# Shaping a nanobody for a β-strand surface of an FHA domain-containing protein

An exposed set of β-strands presents a binder with mixed chemistry: hydrophobic side chains that favor burial lie beside polar groups that need hydrogen-bond partners once water is displaced. A nanobody faced this problem on an FHA domain-containing protein from unclassified Elusimicrobiota. All structures and effects on binding were estimates from a predictive model, and none was measured.

Target sequence: MPKLLLKFHAAVIKEIPIEKTPLTIGRKPDNDIVIDNMSVSSHHAKITLQGTSYVIEDLQSTNGTFINEKRIVSSALRHEDGVLIGQHTIVFIDPGAKAPAEQKAQNAPAMDSEATIVMTPSKPQAAAAVPTGPVGGPKQEVTGVLRVIEGKLDQSEYSLSALLTYIGKSDTAAIKIKGLFAPDIAALVSKRPSGYLVTAVKDGYPKLNGKSLSGQLDLNDGDIIELAGIKLLFQLKIK

Starting nanobody: QVQLVESGGGLVQPGRSLRLSCAASGYPLGYLIVAWYRQAPGKQRELVASISFDGSTNYADSVKGRFTISRDNGKNTVYLQMNSLKPEDTAVYYCNVKQIDYWGQGTQVTVSS

This is the structural model for those sequences.
């Protein structure tokens, strides 16, 4: 089954299996692949299946869509093509095709960075935009929490009511970890209008769902953040 | 709660300099991605400069060589040094913290004789 790898600074931050077409790519949450960055248009590009070929089409984006450093309007995707959208690269993986020259030990296509390649589980909720009723339903405040499910901290649960929650050994960290080699700040969790975001401050130190995290990813209900021998379960709770 | 306060805007003659400040209270900026945007009347908001938590910077082509973004962790402030100002730099300048998608209220910069 073909899939997409969402990369930032050469780190893979999300794997997205192609389970339907069209797949839309853009900054707004109504896209199947959401890239929350000001360099990405609200509705930037889409991927369709045309016959047996997957085709990416630029939707008149402000910054353009690029394959192999060339701006495209519409292009067929070949195994391991990297599609540059803003500062992110989407790599098309089709396991049924012969592998091109890319070696398994290589870190990145054309978008080089010092970030370590990070493989994350690709469980996007791109089709999770369930229609809601009209505006004016009962108000529900949803707050993220991190519950300690492995290891020991000074609390068993942390409410994520603040806009920023630092995780590290520093006095500024709300979630304080210990260890001689623990970084001052290893990760942070951000509360945004669209949901929660986890950021790796120390590249490769935190894991998300068992995979090393570089850069930033959305937190979904049930995600597990791991660092310093501690596992933290992210949950959304009605407050 | 989180505050971002921009300051340092004003009216200046072409060729002069201004330094904008974006000060945060309640949490350190040193682990965050901070960007300056600007918006002229009738135009879309555009990225001017950004600074990442590892110190790497990015600039719009229109300001490269004239503007410098920097961070002072001791003052918890991000600066935009704007040299050789041109009338086309006239805009409201906004500070943004990417990880929380939080915007300051903006500071007006007007470059005219």
């Amino acid at each position: 089954m073909p899939k997409l790898l969402l990369k930032f600074h050469a780190a893979v931050i999300k794997e997205i299996p192609i389970e339907k077409t069209p797949l839309t790519i853009g900054r707004k949450p109504d896209n199947d692949i959401v890239i929350d960055n000001m360099s990405v248009s609200s509705h930037h590009a889409k991927i369709t299946l045309q016959g047996t070929s997957y085709v990416i089409e630029d939707l008149q984006s402000t910054n353009g869509t690029f394959i192999n450093e060339k701006r495209i309007v519409s292009s067929a995707l070949r195994h391991e093509d990297g599609v540059l959208i803003g500062q992110h690269t989407i790599v098309f993986i089709d396991p049924g095709a012969k592998a091109p020259a890319e070696q398994k030990a290589q870190n990145a296509p054309a978008m080089d960075s010092e970030a370590t390649i990070v493989m994350t589980p690709s469980k996007p909720q791109a089709a999770a935009a369930v229609p809601t009723g009209p505006v004016g339903g009962p108000k529900q405040e949803v707050t993220g929490v991190l519950r300690v499910i492995e290891g020991k901290l000074d609390q068993s649960e942390y409410s994520l009511s603040a806009l920023l929650t630092y995780i590290g050994k520093s006095d500024t960290a709300a979630i304080k970890i210990k260890g001689l080699f623990a970084p001052d700040i290893a990760a942070l969790v951000s509360k945004r209008p669209s949901g929660y975001l986890v950021t790796a401050v120390k590249d490769g130190y935190p894991k998300l769902n068992g995979k090393s995290l570089s850069g930033q990813l959305d937190l979904n209900d049930g995600d597990i953040i791991e660092l310093a021998g501690i596992k933290l379960l992210f949950q959304l709770k009605i407050k | 709660q989180v505050q971002l306060v921009e300051s340092g805007g004003g009216l200046v003659q072409p060729g002069r300099s201004l330094r904008l400040s974006c000060a945060a209270s309640g949490y350190p900026l040193g682990y965050l991605i901070v960007a300056w945007y600007r918006q002229a009347p009738g135009k879309q908001r555009e990225l001017v400069a950004s600074i990442s938590f590892d110190g790497s910077t990015n600039y719009a082509d229109s300001v490269k060589g004239r503007f410098t973004i920097s961070r002072d962790n001791g003052k918890n402030t991000v600066y935009l040094q704007m040299n050789s100002l041109k009338p086309e730099d006239t805009a409201v300048y906004y500070c943004n913290v990417k990880q929380i998608d939080y915007w300051g209220q903006g500071t007006q910069v007007t470059v005219s004789s």

Numbering ran sequentially along each chain, without an antibody scheme. Each trial changed the parent, the best nanobody at that point.

Initially, CDR1 residues Y27, P28, Y31 and L32 covered a largely hydrophobic patch including target L164, Y166, I185 and L188. In CDR2, F53 rested on target T199. In CDR3, Q99 made a backbone hydrogen bond to target S190, and I100 lay against target L163 and L164.

## CDR3 and the strand around target S190

In trial 1, I33E, Q99S and I100W scored below the parent. The variant could not be placed reliably, so its contacts were unknown. Tryptophan may have been too bulky for the isoleucine's place against target L163 and L164, but no change was isolated.

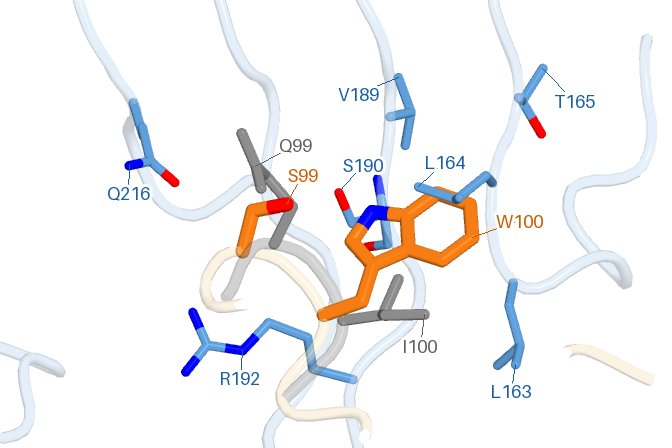
I100W and Q99S overlaid on the parent's pose near target L163, L164 and S190, with old side chains gray, new ones orange and target residues blue. Here and below, any dashes link polar atoms that lie close in one sampled model; some don't hold up in repeat predictions, and the text doesn't count them.

Trial 2 introduced Q99E and Y102F, giving an expected stronger binder that became the parent. E99 kept the backbone bond to target S190, traded packing on target L188 for L197, and hydrogen-bonded to target Q216, whose amide can donate to a carboxylate. F102 met target N63, whereas the tyrosine had lacked a stable partner. Binder K98 also bonded to Q216, and framework R45 and Q105 reached target M38 and Q87.

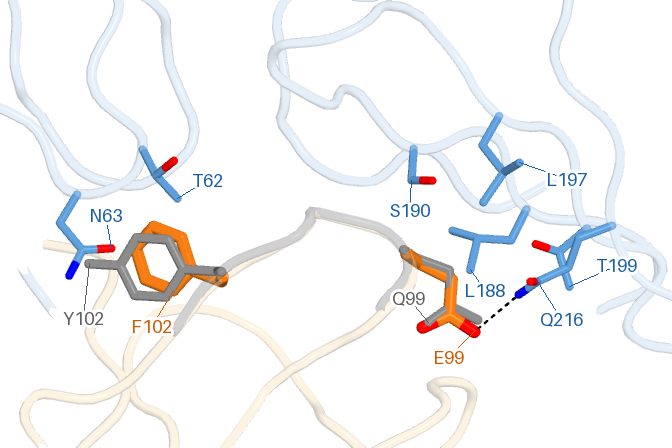
Q99E and Y102F near target N63, S190, L197 and Q216.

## CDR2, CDR1 and the surface around target V201

The changes in trial 3, I33T, S52D and D54Y, scored above the parent and were carried forward. Unlike the unengaged aspartate, Y54 hydrogen-bonded to the backbone of target A200 and G215, and both bonded to and lay against target D203. Binder F53 left target V201 and rested on T199, G215 and Q216. Position 33 still only grazed Q216 and position 52 stayed free, so tyrosine's reach was the likeliest, though unproven, explanation.

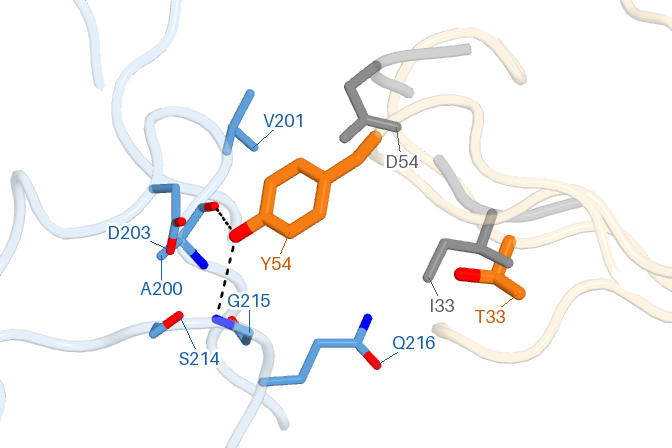
D54Y and I33T beside target A200, D203, G215 and Q216.

With Y27W, Y31R and F102L, trial 4 was expected to yield a much weaker binder. No dependable pose emerged. In the parent, Y27 had covered target L164, and Y31 target Y166, I185 and V201. A charged arginine plausibly suited that hydrophobic patch poorly.

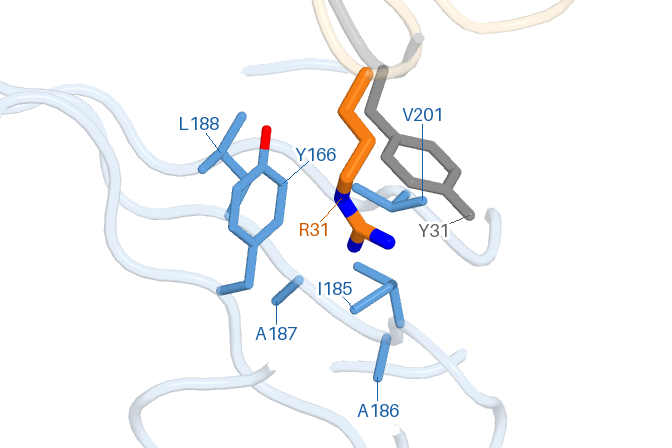
Y31R overlaid on the parent's pose near target Y166, I185 and V201.

Trial 5 combined F53T, Y54W and I100Y and scored far below the parent. The binder shifted, with T53 retaining only target T199 and Y100 only target L164. W54 lay on target T199 and G215 without the tyrosine's hydrogen bonds, suggesting that a larger ring could not replace them.

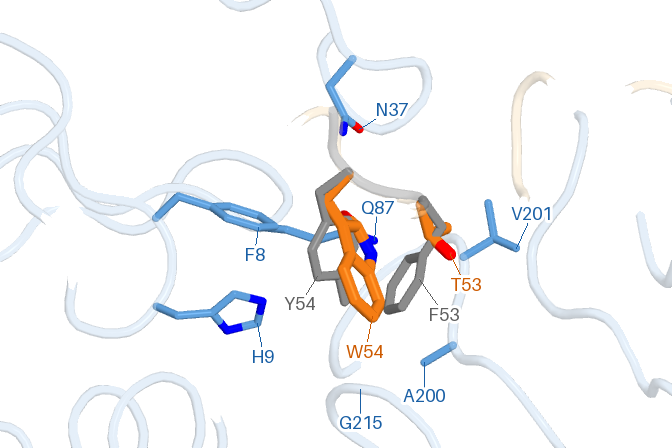
Y54W and F53T near target A200, V201 and G215.

A much weaker binder was also expected from F53I, D101G and F102V in trial 6. In an altered pose, I53 kept target T199 but lost G215 and Q216, and binder Y54 lost its bond to target D203. G101 gave up target T62, and V102 made no lasting contact. The flat ring at 53 may have helped position its neighbor.

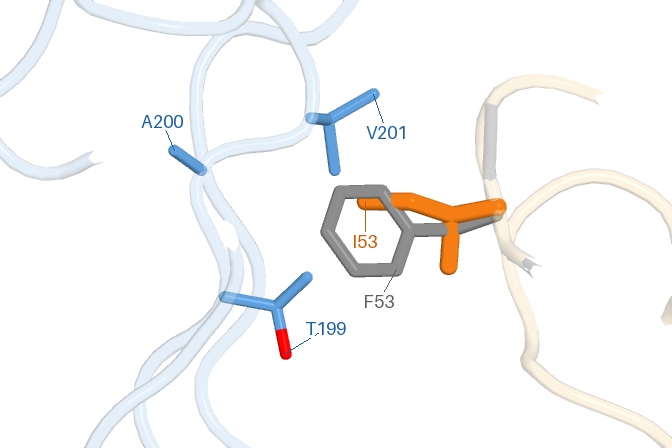
F53I beside target T199, A200 and V201.

## CDR3 and the rim around target L163 and R192

In trial 7, S56T and F102Y scored below the parent. Neither residue at 56 engaged the target. Position 102 exchanged glancing contacts with target N63, R71 and L163 for one with target F8, which did little to explain the decline.

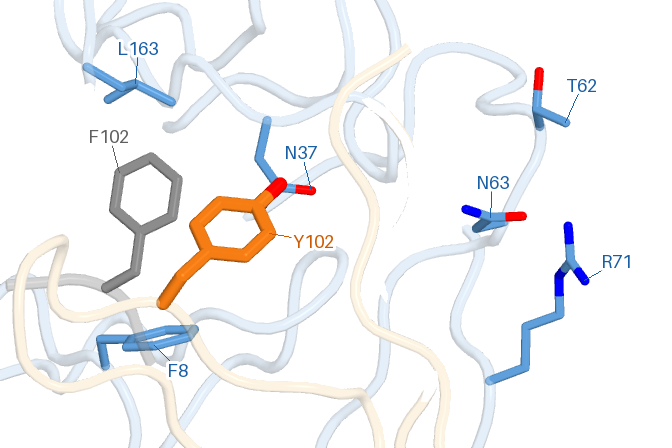
F102Y with target F8, N63, R71 and L163.

Trial 8, comprising F53S, D101Y and F102T, scored far below the parent. The binder's placement was uncertain. Serine presumably could not reproduce the phenylalanine's packing across target T199, G215 and Q216, although the CDR3 changes may have contributed.

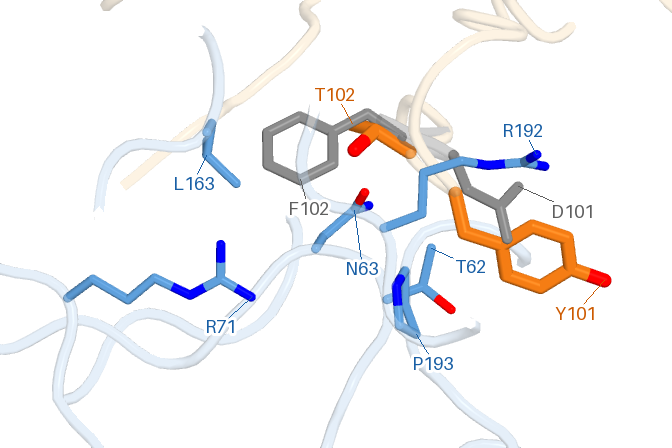
D101Y and F102T overlaid on the parent's pose near target T62, L163 and R192.

K98Y and F102Y scored about level with the parent in trial 9 and were not retained. As the pose moved, Y98 kept the backbone bond to target R192 and replaced lysine's hydrogen bond to target Q216 with packing on R192, L197 and Q216. Y102 had no consistent partner. The changes may have been neutral or may have offset each other.

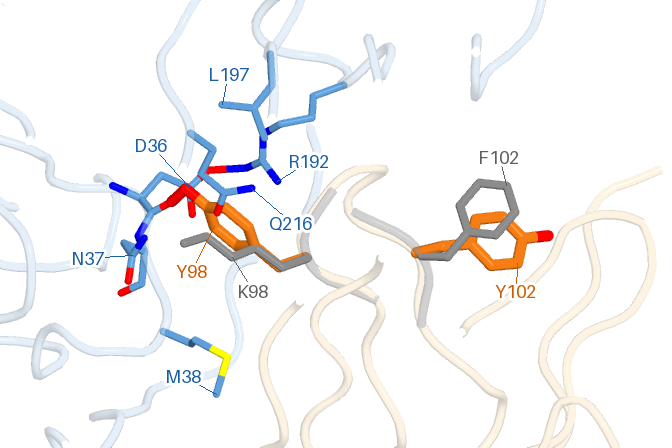
K98Y and F102Y with target R192, L197 and Q216.

Trial 10 joined K98Y with P28G and N58Y, scored above the parent and replaced it. The binder repositioned, and Y98 again lay across target R192, L197 and Q216, where a ring can cover both leucine and the aliphatic stems of polar residues. Y58 reached target I13, which asparagine had not, while G28 loosened the proline's contact with target Y166. The added aromatic packing may have outweighed that loss.

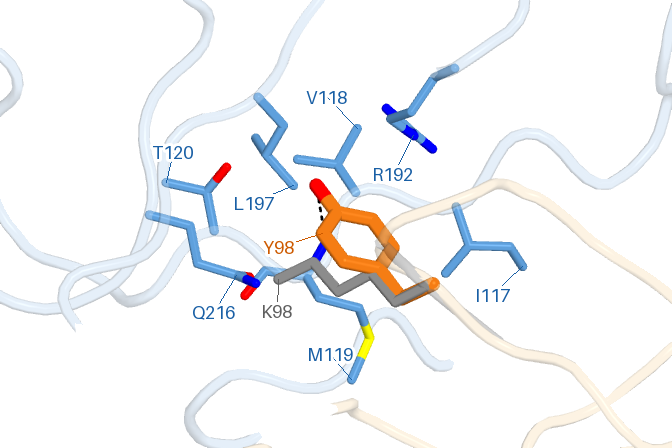
K98Y against target R192, L197 and Q216.

## The hydrophobic contacts at target I13, L164 and L197

Trial 11 tested Y58L and F102I, which left predicted binding about unchanged and the parent in place. In a shifted pose, L58 met target H9 instead of I13, and I102 lost the phenylalanine's contact with target L163. Neither ring therefore appeared indispensable.

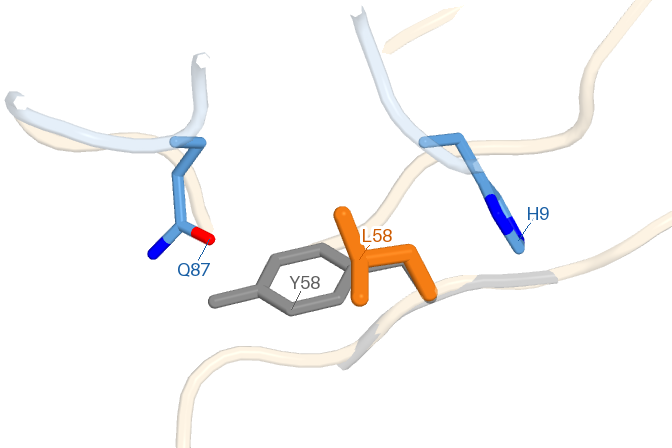
Y58L near target H9 and Q87.

Y27N and I100F, in trial 12, were expected to make a far weaker binder. The pose changed, and the small, polar N27 only brushed target L164 and Y166. F100 retained target L164 but lost L163. Both changes thinned the cover over this leucine pair, a plausible cause of the drop.

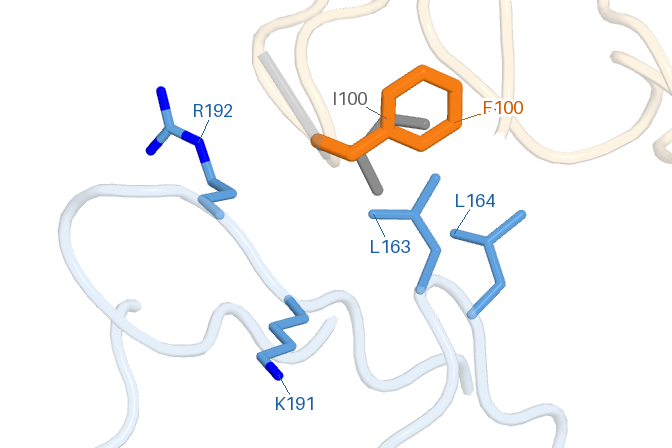
I100F beside target L163 and L164.

In trial 13, Y58W and Y98Q scored below the parent. The binder moved, and W58 lost target I13. Q98 hydrogen-bonded to target Q216 but gave up the tyrosine's packing and the backbone bond to target R192, apparently a poor exchange.

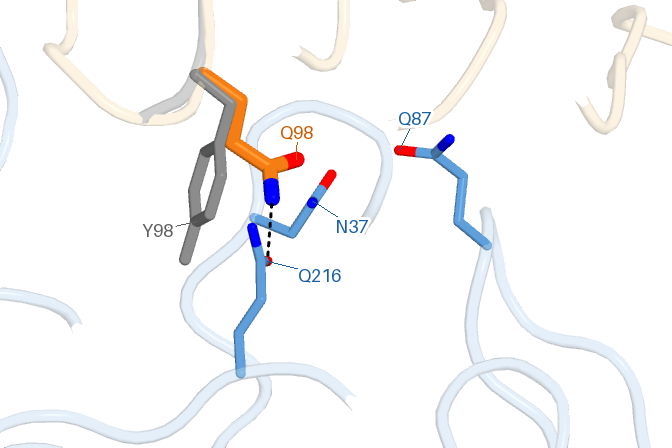
Y98Q with target N37, Q87 and Q216.

Trial 14 brought Y54D, Y98V and E99D, which together scored far below the parent. D54 lost all of the tyrosine's contacts. V98 kept the backbone bond to target R192 but packed on target A10, and D99 held target L197 and Q216 while losing S190. The altered pose added hydrogen bonds from binder T33 and D52, yet set binder D61 near target D36, a potentially repulsive pairing.

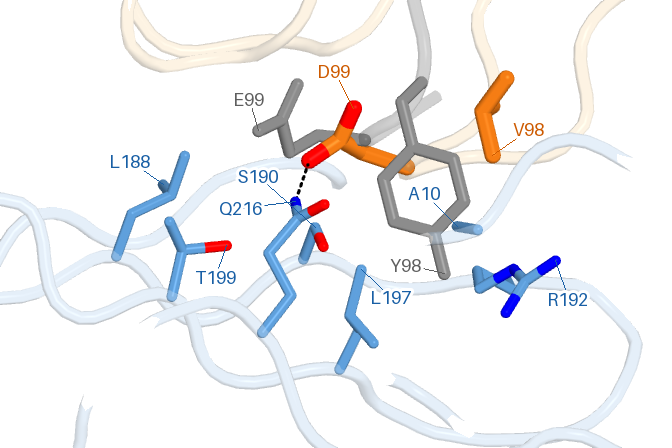
E99D and Y98V near target A10, S190, R192, L197 and Q216.

The variant in trial 15, with G28Y, D101W and F102L, was expected to be a weaker binder. In a new pose, Y28 made a backbone bond to target Y166 and W101 lay on target N37 and P193, while L102 lost target L163. Given these gains, the contacts did not readily explain the result.

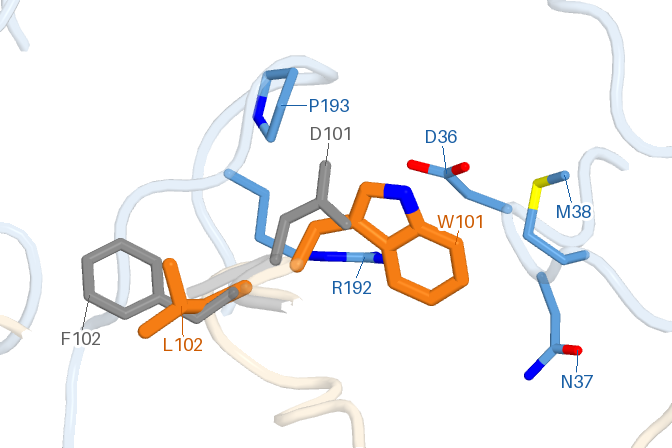
D101W and F102L near target N37, R192 and P193.

L32F, Y58R and Y98K scored far below the parent in trial 16. No reliable complex was predicted. Charged residues replaced rings that had covered target I13 and L197, and F32 may have crowded target L164. Earlier parents had carried K98, so lysine alone seemed an unlikely cause.

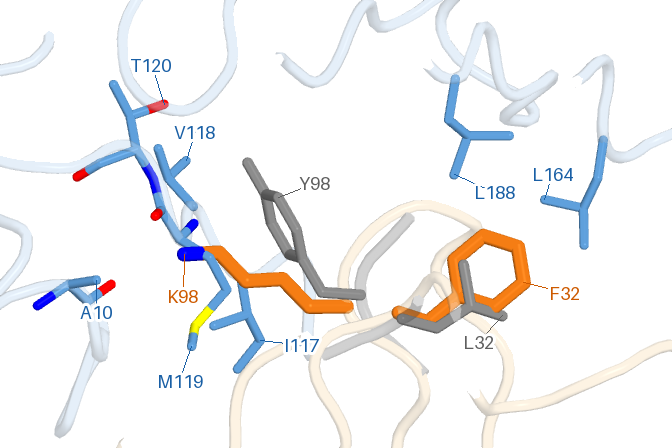
Y98K and L32F overlaid on the parent's pose near target A10, L164 and L188.

## The interface as a whole

The best design came from trial 10 and carried P28G, I33T, S52D, D54Y, N58Y, K98Y, Q99E and Y102F. It scored far above the starting nanobody, with a confidently predicted interface.

Final nanobody: QVQLVESGGGLVQPGRSLRLSCAASGYGLGYLTVAWYRQAPGKQRELVASIDFYGSTYYADSVKGRFTISRDNGKNTVYLQMNSLKPEDTAVYYCNVYEIDFWGQGTQVTVSS

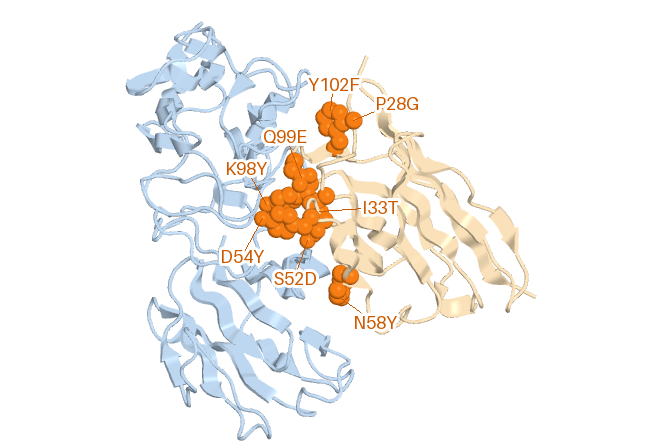
The final complex, with the target pale blue, the binder pale orange and side chains differing from the start as orange spheres.

The predictions favored hydrophobic cover combined with well-placed hydrogen bonds. Binder Y27, L32 and I100 covered the target's L163 and L164 pair, and the Y31 ring covered target Y166, I185 and V201. CDR2 did best with phenylalanine at 53 and a tyrosine at 54 bonding to target A200, D203 and G215. In CDR3, Y98 and E99 made backbone bonds to target R192 and S190 while engaging target L197 and Q216. Positions 58 and 102 tolerated leucine and isoleucine as a pair.

Because changes came in groups, the cautions remained inferences. The predictions disfavored removing the rings at 27, 31 or 53, replacing Y54 with tryptophan or aspartate, and putting an aromatic residue at 100. Extra bulk alone did not appear to help, since every variant that introduced tryptophan scored below its parent.